Side-chain swaps in a minibinder against a Jatropha curcas TF-B3 domain-containing protein

Target, the TF-B3 domain-containing protein: MTKLDPEIKSDSIYKLCEKPLTKTDLEHQFIVPSEFLNEPAVLNESGEFKQKITSFDQDGKEWTFRLSIRKNEIYSKPTFTPASWRPFVKYFGLRDGDGVIFYIEKDDGARKIQIRGLRKINCMLLGNRPWAEVKKVENQASTSHYKA

Starting binder: NNEELEEAQRIALAYAEEGEKALEEILRKHPGNRTGKRLLREMQRFIRRLKRFMRDRGMSIEDKKREIRRMFRELMELREEIEILRIRLRRQQ

This is the structural model for those sequences.
């Protein structure tokens, strides 16, 4: 008679979004996806975007991204500034064809953002070009998704 | 033999075995974790199904192509559950 693992209600994790990276995302600033517009993790108590967004990668490394909003447009999406975003791109060697996925981890009223780089598996038969997690650049083999 | 199908099968097996090793590592650190035990059983069952599928000679090439796509989607979902478990356990340490 085994009891279920105690599932702490505050341990809910859900996928926020996946985004294919554009040339701008790779070379300049990250355009924040529309899924973030109503996500409490990026908003302060007044409903305005936070100035800094902390995200964690698969190894638990912390990344601090700065939000920037263009004042001259009513519905402009915010961006992560180049200075805060490009180190992430460089660290993981993200390139054309790659993407990112964000998860939200809810913990006792706090919300943590998890970020992962994604790379297409190079096998057409597997269908919709499924994504695989990108490892940090020093751990990448010459093949992107399997060993010979 | 279809080279494309064989490549897909090898990729699927490699990702499944990688997932199994990740779960074994999780369970070495957290031997009583019930979610980890369930996921490991599911991954091992998946690996056995995949190996039987790879050895099957009765199914047509087209049927095998459809089936490996379905199996790979199932595998990717299982691997996502592993990552979610890893996130939860990192916080508990």
């Amino acid at each position: 008679m085994t009891k279920l693992d105690p599932e702490i209600k505050s341990d809910s994790i859900y996928k926020l979004c996946e985004k294919p990276l554009t040339k701008t995302d790779l070379e300049h600033q990250f355009i924040v996806p529309s899924e973030f517009l109503n996500e409490p993790a990026v908003l302060n108590e007044s409903g305005e975007f936070k100035q800094k967004i902390t995200s964690f990668d698969q190894d638990g490394k912390e990344w601090t991204f700065r939000l920037s909003i263009r004042k001259n447009e009513i519905y402009s999406k915010p961006t992560f500034t180049p200075a805060s975003w490009r180190p992430f791109v460089k660290y993981f060697g993200l390139r054309d064809g790659d993407g990112v996925i964000f998860y939200i981890e809810k913990d006792d009223g706090a919300r943590k953002i998890q970020i992962r780089g994604l790379r297409k598996i190079n096998c057409m038969l597997l269908g919709n070009r499924p994504w695989a997690e990108v490892k940090k650049v020093e751990n990448q083999a010459s093949t992107s998704h399997y060993k010979a | 033999n279809n080279e494309e199908l064989e490549e897909a099968q090898r990729i699927a097996l490699a990702y499944a075995e990688e997932g199994e090793k990740a779960l074994e590592e999780i369970l070495r650190k957290h031997p009583g974790n019930r979610t980890g035990k369930r996921l490991l059983r599911e991954m091992q069952r998946f690996i056995r199904r995949l190996k039987r599928f790879m050895r099957d000679r009765g199914m047509s090439i087209e049927d095998k192509k459809r089936e490996i796509r379905r199996m790979f989607r199932e595998l990717m979902e299982l691997r996502e559950e592993i990552e979610i478990l890893r996130i939860r356990l990192r916080r508990q340490q």

Every structure and binding verdict here comes from computation, not measurement.

Q: In step 1, is the p.Gly19Ala + p.Met76Gln + p.Glu83Met variant predicted to be a poorer binder than the starting design?

A: No, it is predicted to be a better one, and all three swaps are kept. On the binder's third helix, Glu83 forms a salt bridge with target Arg116 but sits near the like charge of target Glu133. Methionine gives up both and rests against target Tyr103, which may suit this partly aromatic surface. Binder position 76 goes from grazing target Trp131 to hydrogen bonding with its backbone, while position 19 stays off the interface. The credit cannot be divided among them.

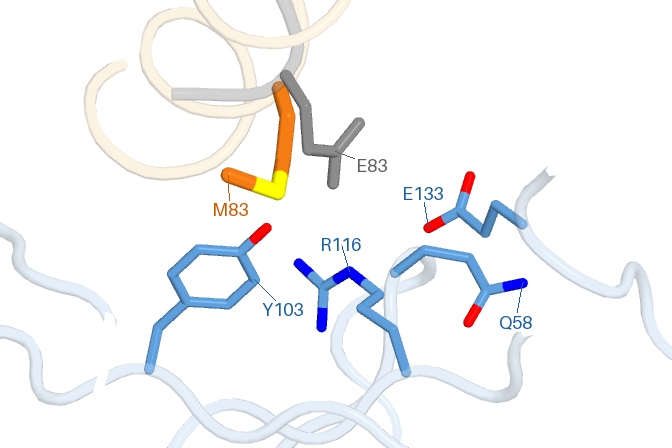
The p.Glu83Met swap, old side chain gray and new one orange, with target Gln58, Tyr103, Arg116 and Glu133 in blue. Only one of the repeated predictions is pictured each time, with dashes for its possible hydrogen bonds; the discussion ignores those that don't recur across predictions.

Q: In step 2, does p.Glu80Gln + p.Ile87Leu + p.Arg90Ala improve predicted binding over the best design so far?

A: No, predicted binding declines sharply, with no reliable placement of the binder, and the swaps are dropped. Binder Ile87 nestles among Ile13, Glu105 and Gln114 on the target's strands, and leucine, branching farther from the backbone, may fit less well. Alanine cannot reproduce the hydrogen bond from binder Arg90 to the backbone of target Gln58. Binder Glu80 has no lasting contact to lose at this stage.

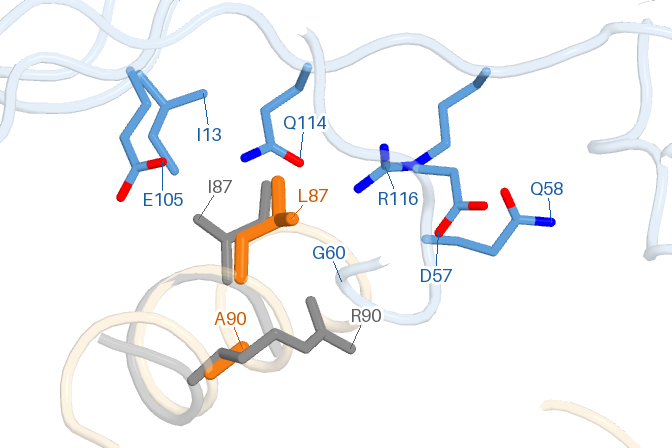
The p.Ile87Leu + p.Arg90Ala swaps laid onto the earlier pose, with target Ile13, Gln58, Gly60, Glu105 and Gln114.

Q: In step 3, how does p.Ala8Met + p.Ile87Trp alter predicted recognition of the target?

A: Predicted recognition worsens greatly, so neither swap stays. Ala8, on the binder's first helix, lies against target loop residues Leu125 and Leu126, while binder Ile87 occupies its niche beside target Ile13. Both replacements are hydrophobic but much larger, so crowding is plausible at either site. No trustworthy complex emerges to confirm this.

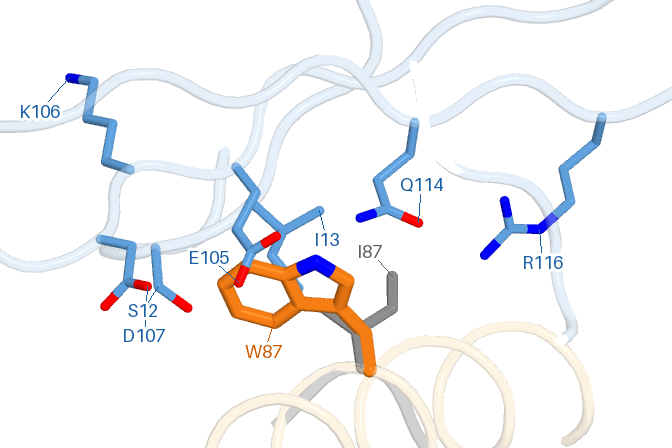
The p.Ile87Trp swap superposed on the earlier pose, near target Ile13, Glu105, Gln114 and Arg116.

Q: For step 4, answer up, down or flat: how does p.Glu81Gln + p.Arg90Gln affect predicted binding?

A: Flat, and the step 1 design remains the base. Binder Gln90 keeps arginine's hydrogen bond to the backbone of target Gln58 and adds one to that of Asp57, suggesting that a neutral amide can do this job. Binder position 81 newly touches target Ile8. Losses elsewhere, including the contact of binder Ile11 with target Ile121, may offset these gains.

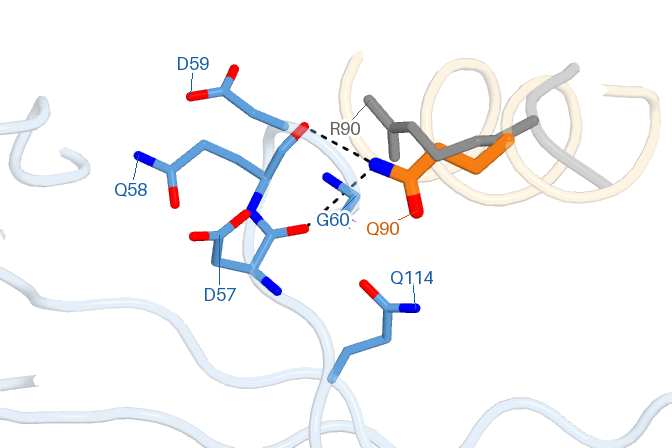
The p.Arg90Gln swap beside target Asp57, Gln58, Asp59, Gly60 and Gln114.

Q: In step 5, is p.Leu5Val + p.Glu7Val + p.Ile87Pro likely to strengthen predicted binding?

A: No, it is predicted to weaken it severely, leaving the docking uncertain, and it is discarded. On the binder's first helix, Leu5 only brushes target Leu125 and Glu7 has no regular partner, though valine is a poor helix former at either site. The stronger suspect is binder Pro87, which lacks a backbone amide hydrogen and could bend the third helix where isoleucine meets target Ile13, Glu105 and Gln114.

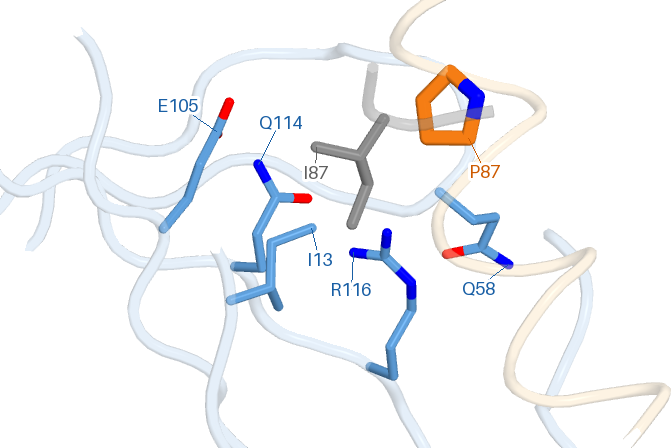
The p.Ile87Pro swap placed on the earlier pose, with target Ile13, Glu105 and Gln114.

Q: In step 6, is p.Ala8Pro + p.Arg10Tyr + p.Phe72Ile + p.Arg91Met expected to bind less well than the best design so far?

A: Yes, much weaker binding is predicted, with no dependable bound arrangement, and nothing is kept. Proline may distort the binder's first helix beside target Leu125 and Leu126. Isoleucine offers less surface than binder Phe72, whose ring meets target Ile121, Leu126 and Pro130. Methionine cannot make the salt bridges from binder Arg91 to target Glu105 and Asp107. Binder Arg10 is not a contact, but any of the other changes could be responsible.

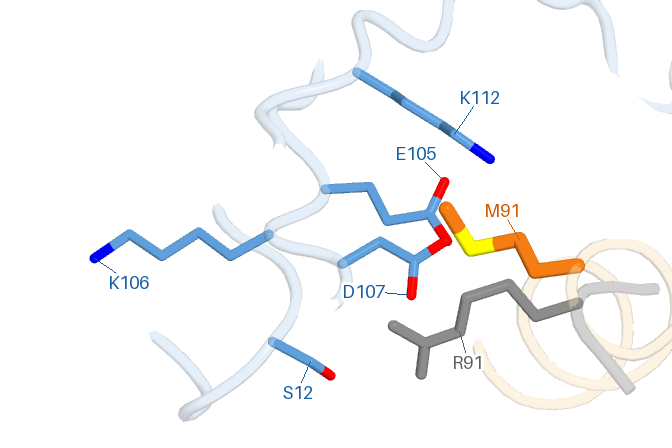
The p.Arg91Met swap overlaid on the earlier pose, near target Glu105, Lys106 and Asp107.

Q: In step 7, is p.Ile82Leu + p.Arg90Gln predicted to be a poorer binder than the best design so far?

A: No, it is predicted to be better, and both swaps carry forward. Binder Gln90 again reaches the backbone of target Asp57 and Gln58, and now also hydrogen bonds to target Gln114. Binder Arg79 engages target Trp131 and binder Glu80 pairs with target Lys15, although binder Arg91 loses its salt bridge to target Asp107. Position 82 stays clear of the target, but leucine may steady the binder's third helix. Since Gln90 brought no net gain in step 4, its companion swap may matter.

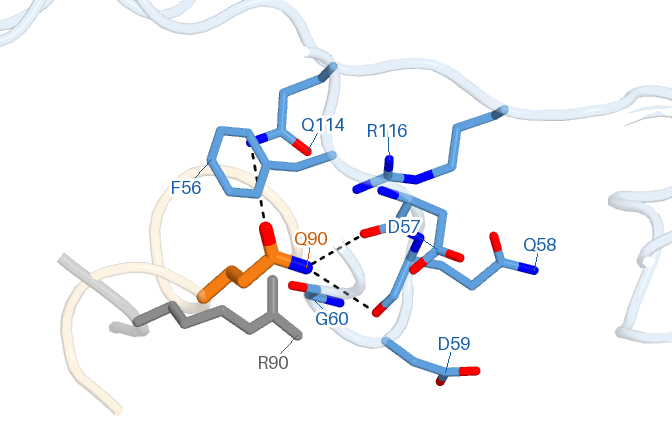
The p.Arg90Gln swap among target Asp57, Gln58, Gly60, Gln114 and Arg116.

Q: In step 8, does p.Leu5Trp + p.Thr35Ala + p.Arg69Ser + p.Glu80Gln improve predicted binding over the best design so far?

A: No, predicted binding falls steeply, the binder finds no convincing position, and the set is rejected. On its third helix, Arg69 hydrogen bonds to the backbone of target Met124 and Leu125, probably beyond serine's reach. Binder Glu80 bonds to target Lys15 and Tyr103, and glutamine removes the charge needed for the salt bridge. Binder Leu5 and Thr35 only skim the target, though tryptophan could crowd target Leu125.

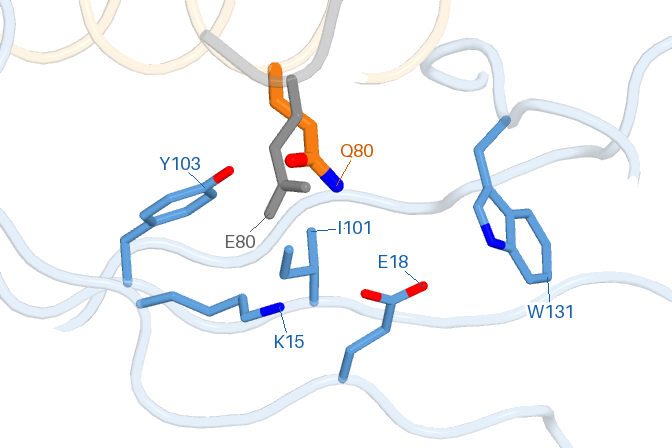
The p.Glu80Gln swap with target Lys15, Tyr103 and Trp131.

Q: In step 9, how does p.Glu18Asn + p.Phe72Gln + p.Gln92Arg alter predicted recognition?

A: It worsens greatly in the prediction, which settles on no credible complex, so the step 7 design stands. Glutamine puts a polar group where binder Phe72 covers target Ile121, Leu126 and Pro130, probably a poor match for that greasy patch. Asparagine also forfeits the salt bridge from binder Glu18 to target Lys135. Binder Gln92 has no stable contact.

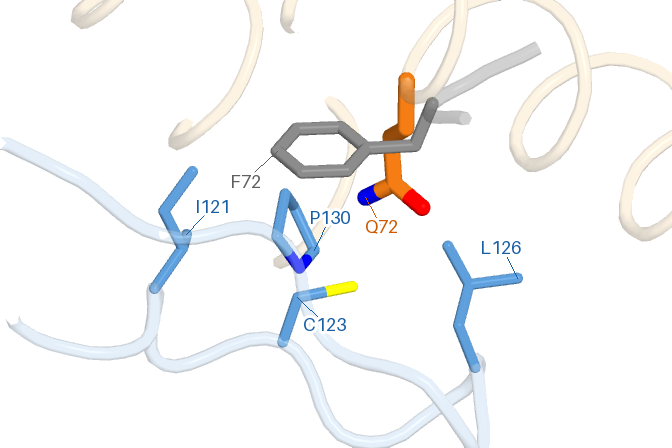
The p.Phe72Gln swap facing target Ile121, Cys123, Leu126 and Pro130.

Q: For step 10, up, down or flat: how does p.Asn2Asp + p.Lys21Glu + p.Lys51Arg affect predicted binding?

A: Flat, and the swaps are not adopted. These positions on the binder's first and second helices make no sustained contact with the target before or after, which may be why even a charge reversal is tolerated.

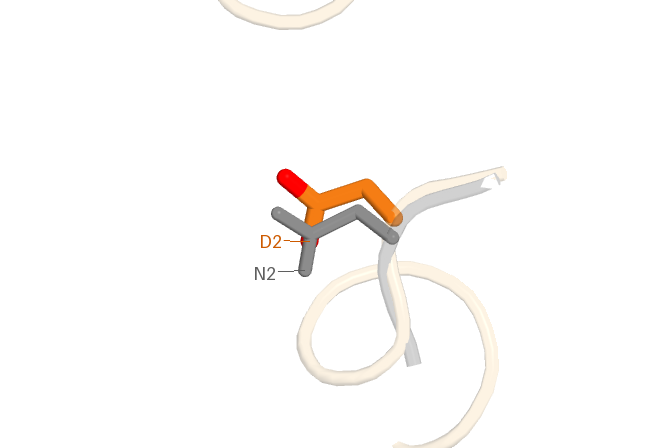
The p.Asn2Asp swap, with no target residue near enough to draw.

Q: In step 11, is p.Leu5Gln + p.Ala8Asn likely to strengthen predicted binding?

A: No, it is predicted to weaken it greatly and is set aside. Binder position 5 loses its light touch on target Leu125. Binder position 8 leaves target Leu125 and Leu126 for Met124, hydrogen bonding to its backbone. Binder Glu4 and Lys65 also lose target Leu125, and binder Ile11 loses target Leu126. The new bond apparently cannot repay the disturbed packing around these leucines.

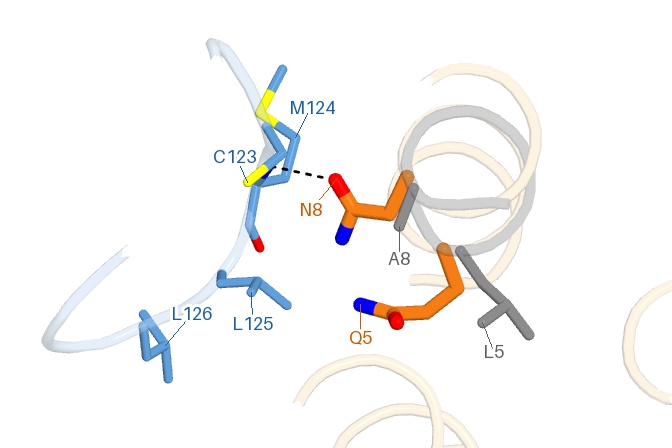
The p.Leu5Gln + p.Ala8Asn swaps beside target Cys123, Met124, Leu125 and Leu126.

Q: In step 12, is p.Ala12Ile + p.Ala22Ser + p.Glu81Gln + p.Arg86Lys expected to bind less well than the best design so far?

A: No, better binding is predicted, and all four are retained. On the binder's first helix, Ile12 reaches target Leu126, which alanine does not, and nearby Ile11 and Tyr15 gain contact with target Trp131. Binder Tyr15 and Phe72 let go of target Ile121. Binder position 86 stays positive and only just meets target Glu133, while positions 22 and 81 remain off the interface. Added hydrophobic contact is a reasonable explanation, though Ile12 is not tested alone.

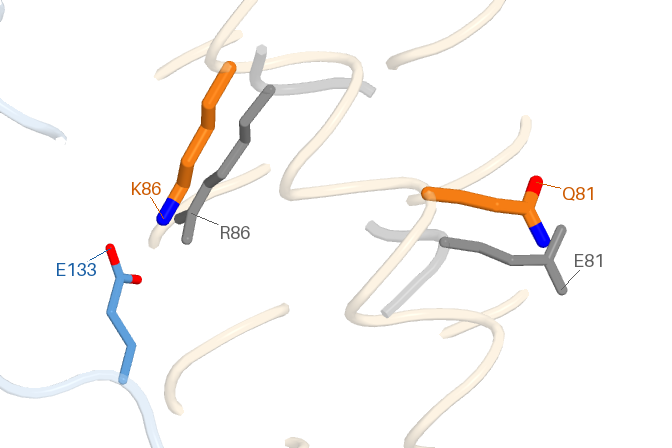
The p.Glu81Gln + p.Arg86Lys swaps, with target Glu133.

Q: In step 13, is p.Ile68Trp + p.Ile84Leu predicted to be a poorer binder than the best design so far?

A: Yes, far poorer, with no secure docking predicted, and both swaps are abandoned. On the binder's third helix, Ile68 lies at the fringe of target Leu125, and tryptophan could crowd either that loop or the binder's own core. Binder Ile84 leans on target Ile13, where leucine keeps the chemistry but changes the shape. Either could be at fault.

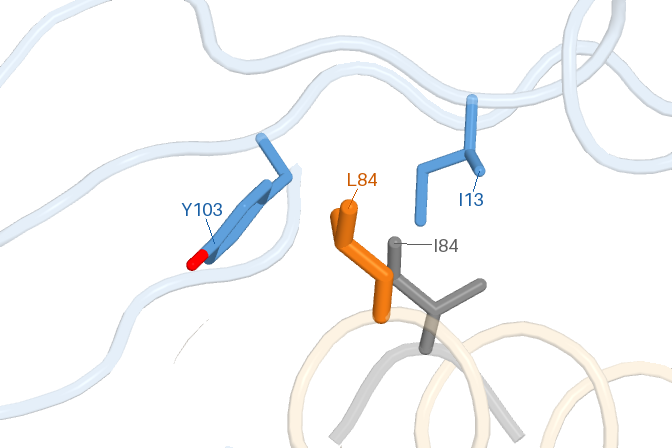
The p.Ile84Leu swap near target Ile13 and Tyr103.

Q: In step 14, does p.Asn1Gly + p.Tyr15Leu + p.His30Phe improve predicted binding over the best design so far?

A: Yes, predicted binding improves, and this becomes the new base. Binder Tyr15 lies against target Trp131 and Ala132, whereas the smaller leucine meets Tyr146 on a target helix. The binder's first helix also changes partners: Glu4 moves from target Leu125 to Met124, and Glu7 gains target Cys123 and a hydrogen bond to the Met124 backbone. Leucine may permit this reseating, but binder loop positions 1 and 30, neither a contact, could contribute indirectly.

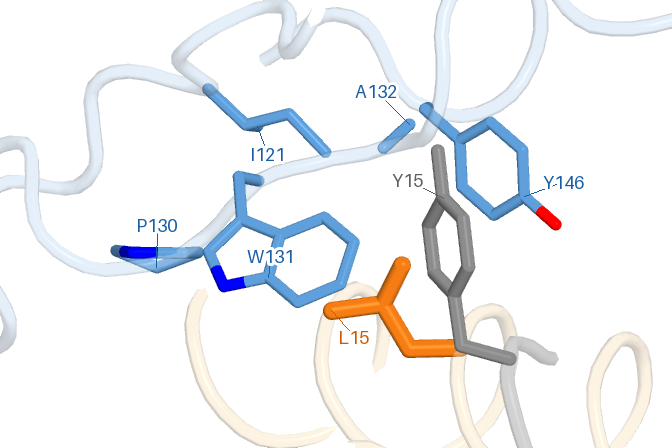
The p.Tyr15Leu swap with target Pro130, Trp131, Ala132 and Tyr146.

Q: In step 15, how does p.Lys64Arg + p.Glu80Met + p.Gln90Arg alter predicted recognition?

A: Predicted recognition becomes much worse, and the swaps are dropped. Binder Met80 still touches target Tyr103 but loses glutamate's hydrogen bond to it. Binder Arg90 bonds to the backbone of target Asp59, giving up glutamine's bonds to target Asp57, Gln58 and Gln114. Binder position 64 remains uninvolved. The whole binder shifts, and its Glu4 and Glu7 lose target Met124, so the lost polar bonds may have helped hold it in register.

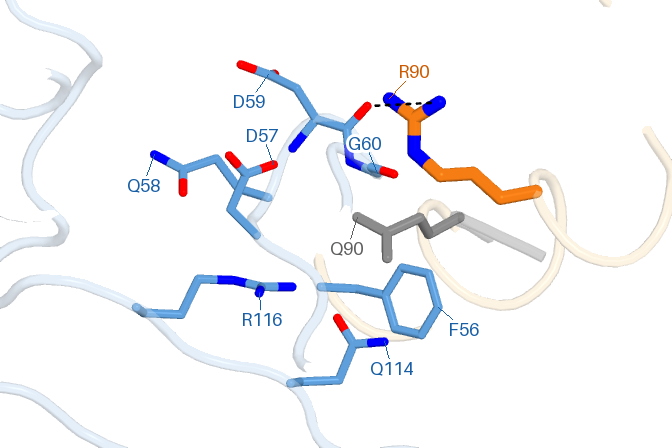
The p.Gln90Arg swap beside target Asp57, Gln58, Asp59, Gly60 and Gln114.

Q: For step 16, up, down or flat: how does p.Ile11Leu + p.Leu15Met + p.Glu18Asp + p.Arg91Phe affect predicted binding?

A: Flat, so the swaps are not taken up. Binder Leu11 keeps isoleucine's contacts with target Ile121, Cys123 and Pro130. Binder Met15 retains target Tyr146 and adds Pro130, while the shorter Asp18 touches target Tyr146 without glutamate's hydrogen bond. Binder Phe91 leaves target Glu105 and Asp107 for Phe56, Gly60 and Lys112. Gains and losses may cancel, and a positive charge at 91 appears dispensable here.

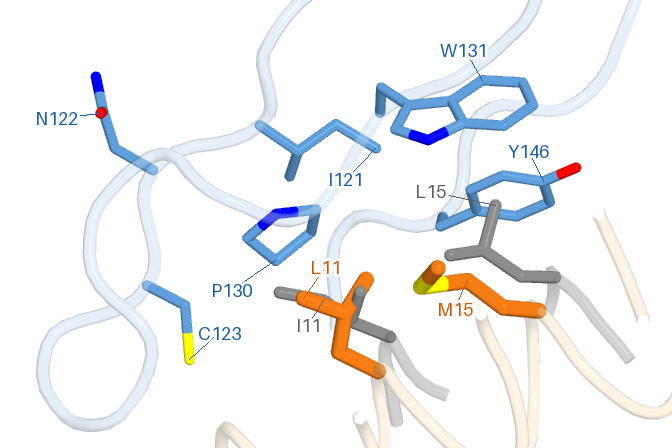
The p.Ile11Leu + p.Leu15Met swaps with target Ile121, Cys123, Pro130 and Tyr146.

The best design overall comes from step 14 and includes the swaps of steps 1, 7 and 12. It is predicted to bind far better than the start, with a confidently modelled interface.

Final binder: GNEELEEAQRIILALAEEAEKSLEEILRKFPGNRTGKRLLREMQRFIRRLKRFMRDRGMSIEDKKREIRRMFRELQELREQLMILKIRLQRQQ

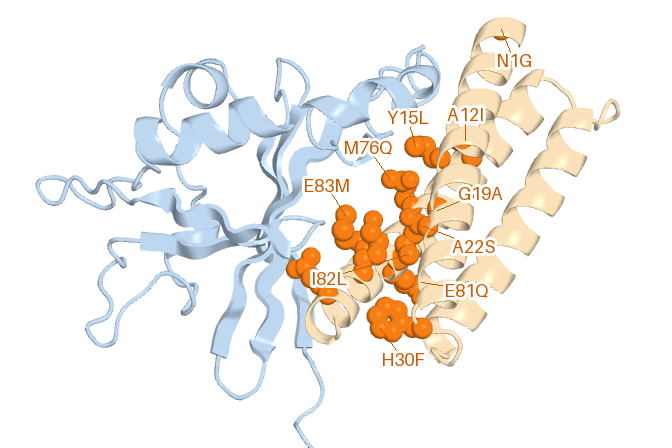
The final complex, target pale blue and binder pale orange, with side chains that differ from the start as orange spheres.

Q: What do the predictions favor in a binder for this target?

A: They favor hydrophobic cover for the target loop from Ile121 to Pro130, supplied by a small binder Ala8, aliphatic side chains at 11 and 12, and aromatic Phe72. Binder Lys65 and Arg69 flank target Leu125, and binder Glu7 bonds to the loop's backbone. Target Tyr146 is met by leucine or methionine at binder position 15 and an acidic residue at 18.

Along the target's strands, they favor binder Met83 against target Tyr103, and isoleucines at binder positions 84 and 87 against target Ile13. Polar bonds surround this patch: binder Arg79 to the backbone of target Trp131, binder Glu80 to target Tyr103, binder Lys86 to target Glu133, and binder Gln90 to target Gln114 and the Asp57 and Gln58 backbone. Binder position 91 accepts arginine or phenylalanine.

The predictions disfavor proline in the contacting helices, larger or polar residues at binder position 8, and loss of the ring at 72. Variants that replace binder Leu5, Glu80 or Ile87 also consistently fare poorly, even with leucine at 87. Because swaps always come in groups, these preferences are inferences rather than isolated effects.